# Mutating an antibody Fv against a YCII-related protein

The target is a YCII-related domain-containing protein from Microbacteriaceae.

Target sequence: MKFMLTIYGNSEAWDALTAADIDERDRVHKAVHDELRASGELLASGELDNDVAKVVRTERGTVSVSDGPFTEAKEMVGGYYLVDCTSLDRAVEIAGRFTEAEYAPIEVRGLV

Starting heavy (HC) and light (LC) variable domains, each numbered sequentially: VH: EVQLVQSGAEVKKPGESLKISCKASGYSFTRSLIGWVRQMPGKGLEWMGIIYLSASYARYSPSFQGQVTISADKSISTAYLQWSSLKASDTAMYYCARVRTMSPKDEYWGQGTLVTVSS VL: DIQMTQSPSSLSASVGDRVTITCQASQDIYYYLNWYQQKPGKAPKLLIYDLSILQTGVPSRFSGSGSGTDFTLTISSLQPEDIATYYCQQYDWYAPSTFGQGTKVEIK

Here is the predicted structure of the unmutated complex.
Amino acid sequence: MKFMLTIYGNSEAWDALTAADIDERDRVHKAVHDELRASGELLASGELDNDVAKVVRTERGTVSVSDGPFTEAKEMVGGYYLVDCTSLDRAVEIAGRFTEAEYAPIEVRGLV
Amino acid sequence: EVQLVQSGAEVKKPGESLKISCKASGYSFTRSLIGWVRQMPGKGLEWMGIIYLSASYARYSPSFQGQVTISADKSISTAYLQWSSLKASDTAMYYCARVRTMSPKDEYWGQGTLVTVSS
Amino acid sequence: DIQMTQSPSSLSASVGDRVTITCQASQDIYYYLNWYQQKPGKAPKLLIYDLSILQTGVPSRFSGSGSGTDFTLTISSLQPEDIATYYCQQYDWYAPSTFGQGTKVEIK
Repeated sequence: MKFMLTIYGNSEAWDALTAADIDERDRVHKAVHDELRASGELLASGELDNDVAKVVRTERGTVSVSDGPFTEAKEMVGGYYLVDCTSLDRAVEIAGRFTEAEYAPIEVRGLV
Repeated sequence: EVQLVQSGAEVKKPGESLKISCKASGYSFTRSLIGWVRQMPGKGLEWMGIIYLSASYARYSPSFQGQVTISADKSISTAYLQWSSLKASDTAMYYCARVRTMSPKDEYWGQGTLVTVSS
Repeated sequence: DIQMTQSPSSLSASVGDRVTITCQASQDIYYYLNWYQQKPGKAPKLLIYDLSILQTGVPSRFSGSGSGTDFTLTISSLQPEDIATYYCQQYDWYAPSTFGQGTKVEIK
């Protein structure tokens, strides 16, 4: 079963990270990455670029494009994992390991 | 537009100190990483290290740990590569590049700084 | 650390030839591999990222393939402007990446 894990963050939380926080975050991400590679559960992962983002809308056939990222709250998408694992419970377990969950949500969503 | 502009070429003697710079523009400097790459004359690319600009926290390739210092000044969006005591073997081209932690592709590069160390 | 070994170290081919450059990692790096082109006197330019994805503006004659530890850059029909040195790069999350030693491509 395939799941998208969306890792949120915000500028205030990111700017407050210490060297120790960065080390622990990176250590956990590396550990999870290595484990999911070894088990075959990792399909893809990546970081989103705040500087290369557009928002596209269409109103009555007219396309408009504005600069992104799209945000209606202080949280914005920072990164993602695409996993193929046995269950939603497993995907939630993976998401719960990331230190980002301590200061911003991680959304787990199934793919059709 | 993302730009990385490096300081000019340097001619130094062994034992001298040196600090070269990489000034970034066109993106959010403090939430990104700057990496440094060495290219010795006629040789390939060697990854030296990165700096997390938000915390001014540098990580080094094992070959370069203790050999150079990577630092930054966030107020002027500038990263630095520094030697306390240059050697002739430090003669090389040095590039900076913008690095992303979860998708580390070096899409934006500085023009390079040629450092020549000779007696 | 992960070692990247490229072969050949140099090659010479005619315009229109199919060119193949290989890169071998000392351990499984999945699809976390990039290819760079460096022309004389210039900074490196990203060609291919994440194994096989062409960077914007890169001609379709360039392709990347492979898996695990063995990777290939292919130029389907070599052009005069493709004279350069090509580097593979492995990357790891939040840690230093490594480059192969390079492959110099020339027109004979």

The structures and binding effects described here, however plausible, are computed predictions rather than measurements.

## Mutant 1

HC R98M with HC T101V ranks worse than the starting design. HC Arg98 loses the charge that pairs with target Asp49, and HC Thr101 the hydroxyl that bonds to target Glu47. The mutant cannot be placed reliably, so neither loss can be singled out.

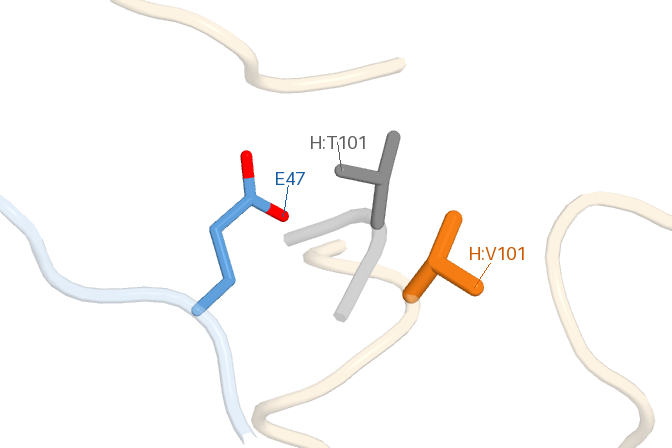
HC T101V beside target Glu47, with the old side chain gray, the new one orange and the target blue. The close-ups each come from a single predicted structure, whose polar contacts are dashed; the text goes by what most predictions agree on, which may be fewer bonds.

## Mutant 2

HC Y57W and LC D92P give a poorer predicted binder. HC Tyr57 lies against target Ala19, Ile22 and Asp23, hydrogen-bonding to the last, while LC Asp92 forms salt bridges with target Lys30 and Arg37. Tryptophan lacks the hydroxyl and proline the charge, which may matter, though the new binding mode is uncertain.

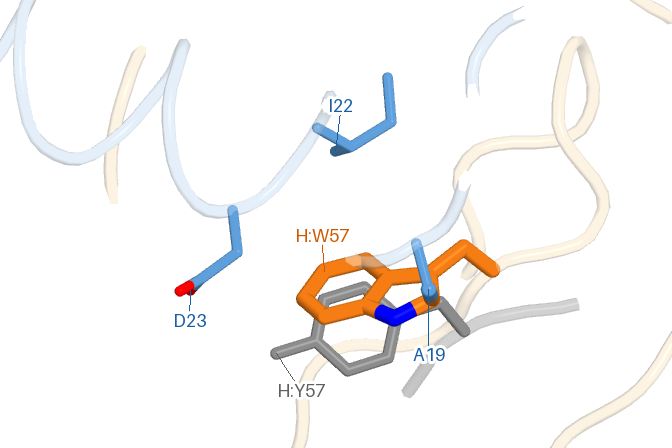
HC Y57W with target Ala19, Ile22 and Asp23.

## Mutant 3

With HC S28N and HC Y57R, the modelled interface deteriorates sharply. HC Ser28 only grazes target Asp51. Arginine at HC 57 could in principle pair with target Asp23, but it probably covers Ala19 and Ile22 less well than a ring. No dependable structure emerges to test this.

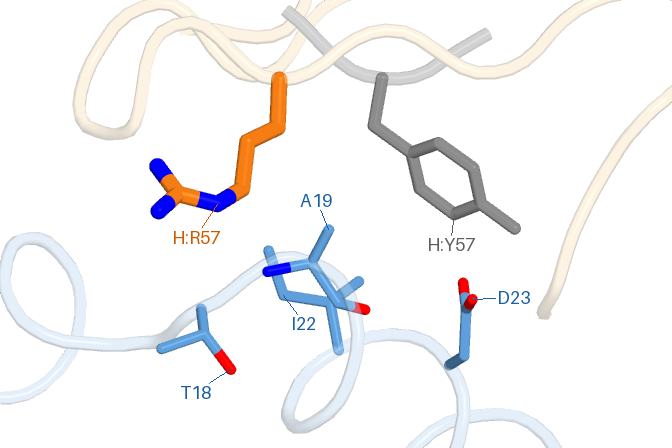
HC Y57R near target Thr18, Ala19, Ile22 and Asp23.

## Mutant 4

HC Y52L, T101Y and M102K together rank far worse. Leucine cannot reproduce the hydrogen bond from HC Tyr52 to target Asp26. The other mutations add bulk and charge where CDR-H3 meets the target strand at Gly46 and Glu47. Any of these could hurt, and the placement is too uncertain to say which.

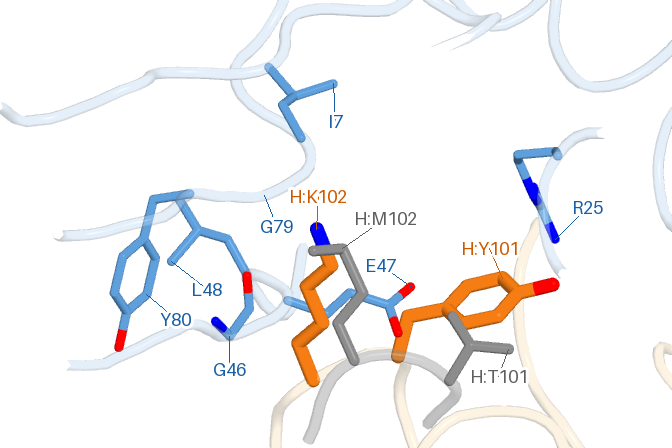
HC M102K and T101Y, laid onto the earlier design's pose, near target Arg25, Gly46, Glu47 and Gly79.

## Mutant 5

The modelled interface improves with HC S54N, HC P104Y and LC Y32F, making this the running best. Where HC Ser54 merely brushed target Trp14, asparagine rests against it and hydrogen-bonds to its backbone. HC Tyr104 just reaches target Asp26, whereas proline made no lasting contact. LC Phe32 stays against target His33 but gives up the tyrosine's hydrogen bond. Asn54 is a plausible contributor, although it is not tested alone.

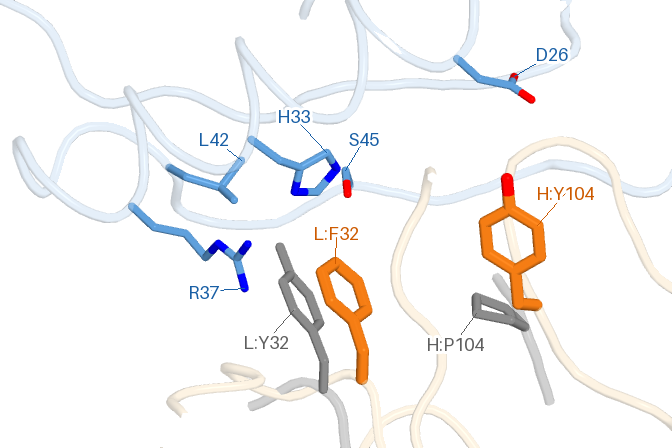
LC Y32F and HC P104Y with target Asp26, His33 and Arg37.

## Mutant 6

HC K105Y plus LC Y30S is much less likely to bind, by the model. Neither residue at HC 105 holds a target contact. At LC 30, serine swaps the ring's contact with target Arg37 for a hydrogen bond. LC Tyr31 gains target His33, but HC Met102 loses its backbone bond to target Glu47, so a disturbed CDR-H3 may be responsible.

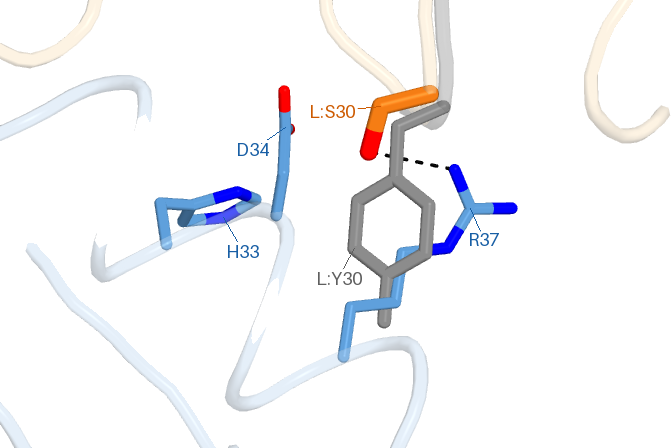
LC Y30S with target His33, Asp34 and Arg37, the old binder laid onto the new pose.

## Mutant 7

Combining HC R31S, HC M102L and LC A95K gives a far poorer predicted binder. HC Arg31 lies against target Ser11 and Trp14, while serine only skims Glu47 and Asp51. HC Leu102 retains target Glu47 but not Gly79, and LC 95 stays clear of the target. LC Tyr30 also loses its bond to the target's Leu42 backbone. The shortened HC 31 side chain is one reasonable suspect.

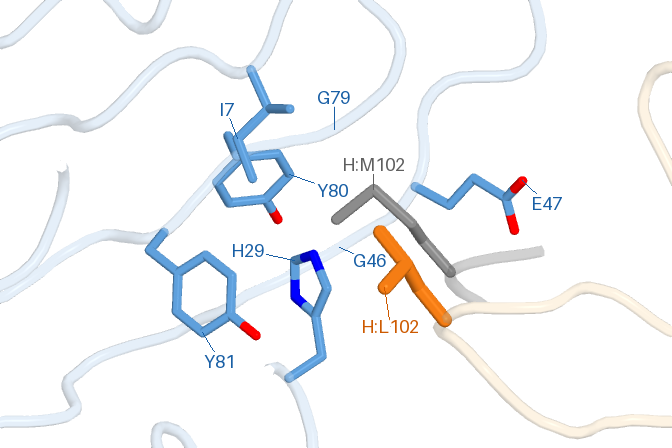
HC M102L among target His29, Gly46, Glu47 and Gly79.

## Mutant 8

HC M102L, now with LC S97W, ranks better, and both are carried forward. Leucine keeps the backbone bond to target Glu47 and trades methionine's Gly79 contact for His29, while neighbouring HC Ser103 gains a hydrogen bond to Glu47. LC 97 makes no persistent target contact before or after, so any effect is presumably indirect. Leucine itself therefore seems unlikely to explain mutant 7.

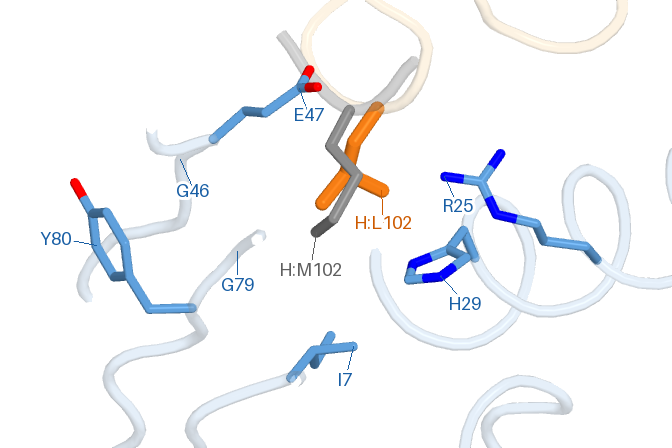
HC M102L beside target Arg25, His29, Glu47 and Gly79.

## Mutant 9

HC Y27L, HC S28T and LC Y31M make the modelled interface deteriorate badly. Both original HC residues sit at the fringe, near target Asp51. LC Tyr31 hydrogen-bonds to target Ser45, an interaction methionine is ill equipped to replace. With no trustworthy structure, that explanation remains tentative.

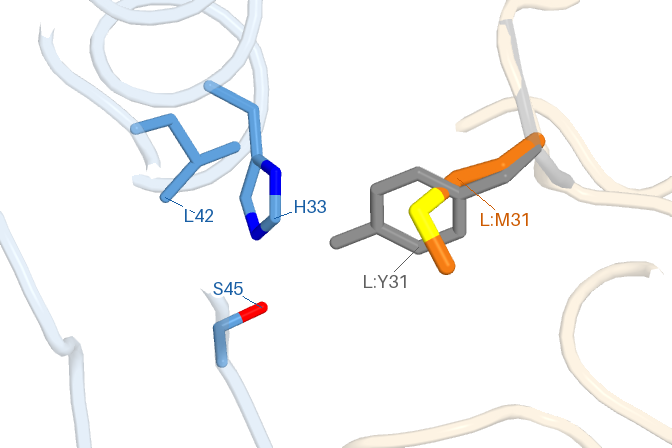
LC Y31M, laid onto the earlier design's pose, with target His33, Leu42 and Ser45.

## Mutant 10

HC T101V, LC Y30S and LC A95K leave the ranking essentially unchanged, and the running best stays. Valine drops threonine's hydrogen bond to target Glu47 but preserves the Trp14 contact and the backbone bond to Arg25. LC Ser30 adds a hydrogen bond to target Arg37, while LC Lys95 finds no partner. HC Tyr104 now bonds to target Asp26 and LC Tyr31 to His33, so gains and losses may cancel.

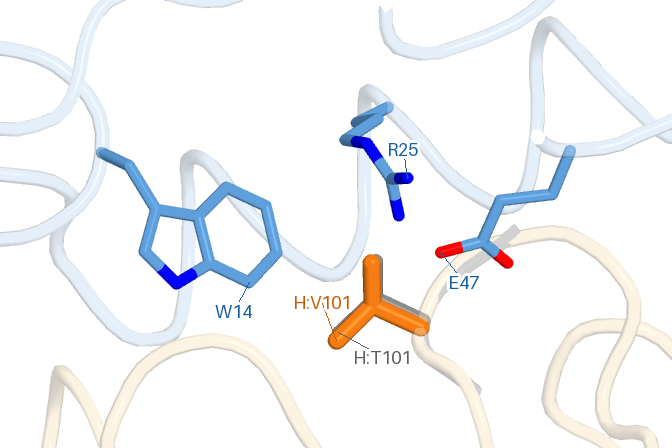
HC T101V with target Trp14, Arg25 and Glu47.

## Mutant 11

The mutant carrying HC T30S, HC L102Y and LC Y31G ranks much worse. HC Tyr102 reaches further than leucine, adding target Gly46, Gly78, Gly79 and a hydrogen bond to Glu100, and HC Arg98 pairs with target Asp49. However, HC 30 loses its bonds to target Trp14 and Asp15, and LC 31 its bond to Ser45. HC Tyr52, Asn54 and Thr101 all leave Trp14 as well, which probably outweighs the gains.

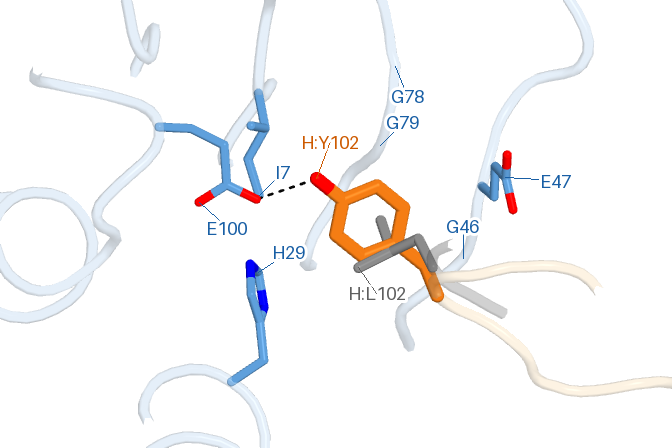
HC L102Y among target His29, Glu47, Gly78, Gly79 and Glu100.

## Mutant 12

By the model, HC Y52F, A55N and S103Y make binding less likely. HC Phe52 still covers target Trp14 and Ile22 but cannot bond to Asp26. HC Asn55 turns alanine's glancing contacts into a bond to the target's Leu17 backbone. HC Tyr103 meets target Ser45 and Gly46 but abandons serine's bonds to Glu47, and HC Thr30 loses target Asp15. The new contacts seem a poor exchange for hydrogen bonds to carboxylates.

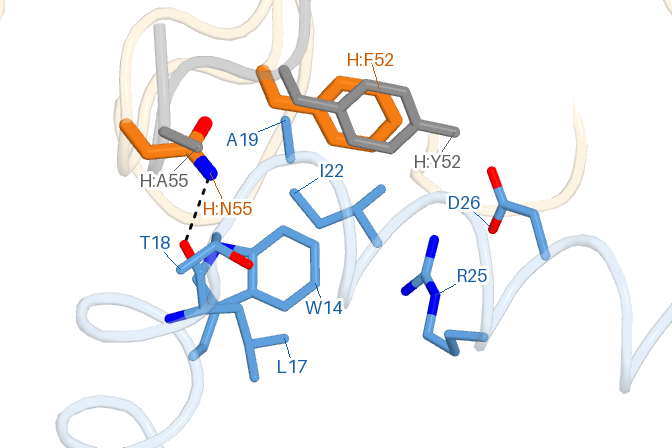
HC Y52F and A55N with target Trp14, Leu17, Ile22 and Asp26.

## Mutant 13

LC Y30G, F32N and Y94R yield a poorer predicted binder. The original rings lean on target Arg37, His33 and Lys30, respectively. Glycine and arginine hold no contact, and asparagine only brushes target Lys30 and Asp34. Despite some gains elsewhere, removing these rings together probably leaves the target helix poorly covered.

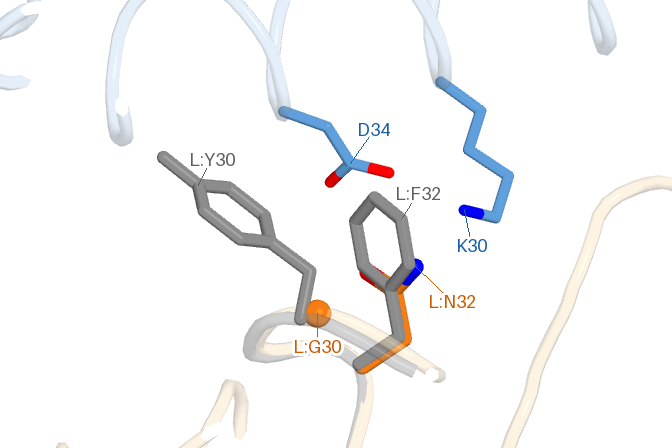
LC F32N and Y30G near target Lys30 and Asp34, the old binder laid onto the new pose.

## Mutant 14

With HC T101V, LC Y30S and LC Y94T, the modelled interface improves, and this becomes the running best. HC Val101 again keeps target Trp14 and Arg25 without bonding to Glu47. LC Ser30 hydrogen-bonds to both target His33 and Arg37, where tyrosine simply lay against Arg37. LC Thr94 preserves the contact with target Lys30, joined by LC Asp92, and HC Tyr104 bonds to target Asp26. Comparison with mutant 10 suggests that Thr94 helps, that Lys95 hinders, or both.

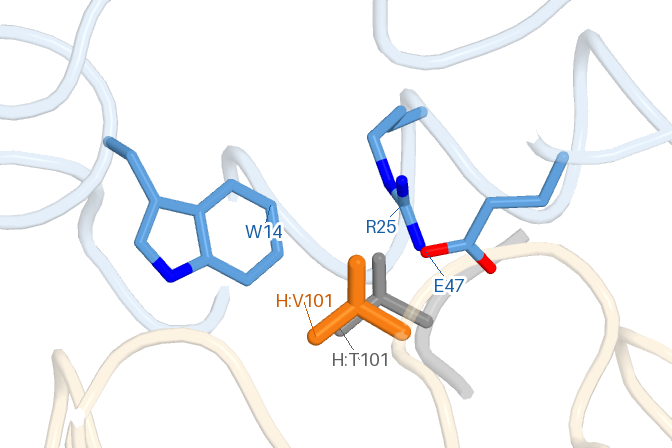
HC T101V beside target Trp14, Arg25 and Glu47.

## Mutant 15

HC L102K with LC T94R ranks worse. Lysine keeps leucine's contacts with target Glu47 but forms no salt bridge and loses His29. Arginine leaves target Lys30, perhaps repelled, and only grazes Asp23 and Asp26. Adjacent LC Trp93 also loses target Asp26 and His33. Nearby acids apparently do not guarantee that a positive charge finds a partner.

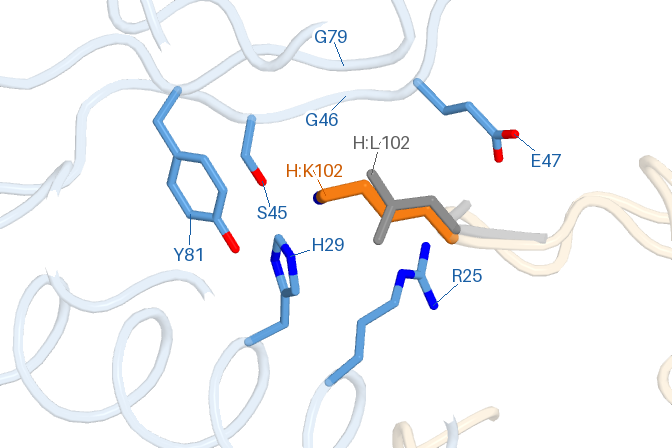
HC L102K with target His29, Gly46, Glu47 and Tyr81.

## What the predictions favor

The best design is mutant 14, which ranks far above the start and has a confidently modelled interface. It carries HC S54N, T101V, M102L and P104Y, and LC Y30S, Y32F, Y94T and S97W.

Final sequences: VH: EVQLVQSGAEVKKPGESLKISCKASGYSFTRSLIGWVRQMPGKGLEWMGIIYLNASYARYSPSFQGQVTISADKSISTAYLQWSSLKASDTAMYYCARVRVLSYKDEYWGQGTLVTVSS VL: DIQMTQSPSSLSASVGDRVTITCQASQDISYFLNWYQQKPGKAPKLLIYDLSILQTGVPSRFSGSGSGTDFTLTISSLQPEDIATYYCQQYDWTAPWTFGQGTKVEIK

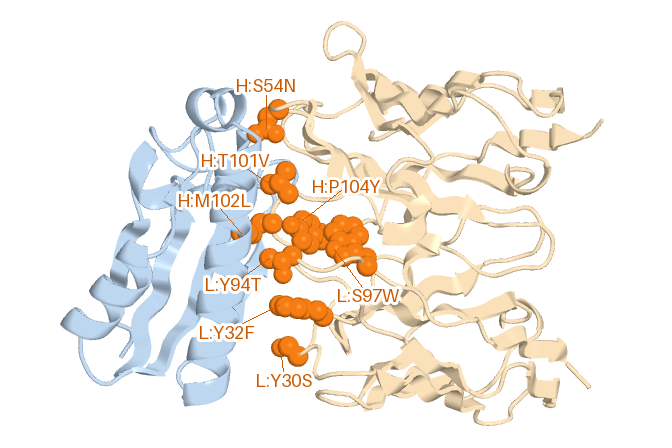
The final complex, with the target pale blue, the binder pale orange and side chains that differ from the start as orange spheres.

Around target Trp14, the predictions favor close cover from HC Tyr52, Asn54 and Val101, with HC Thr30 bonding to the target backbone and Asp15. The target's acidic Asp23 and Asp26 suit tyrosine hydroxyls at HC 52, 57 and 104, backed by HC Arg59. Target Glu47 takes backbone hydrogen bonds from CDR-H3, with a moderately sized hydrophobic residue at HC 102 and serine at 103, while HC Arg100 pairs with target Asp49.

Along target His29, Lys30, His33 and Arg37, the model prefers aromatics at LC 31, 32 and 93, small hydroxyl-bearing residues at LC 30 and 94, and aspartates at LC 28 and 92.

The changes to avoid are lysine at HC 102, arginine at LC 94, replacing HC Tyr52, HC Tyr57 or LC Tyr31, and anything that uncovers target Trp14. Because every mutant combines mutations, these preferences are inferences from the predictions rather than isolated effects.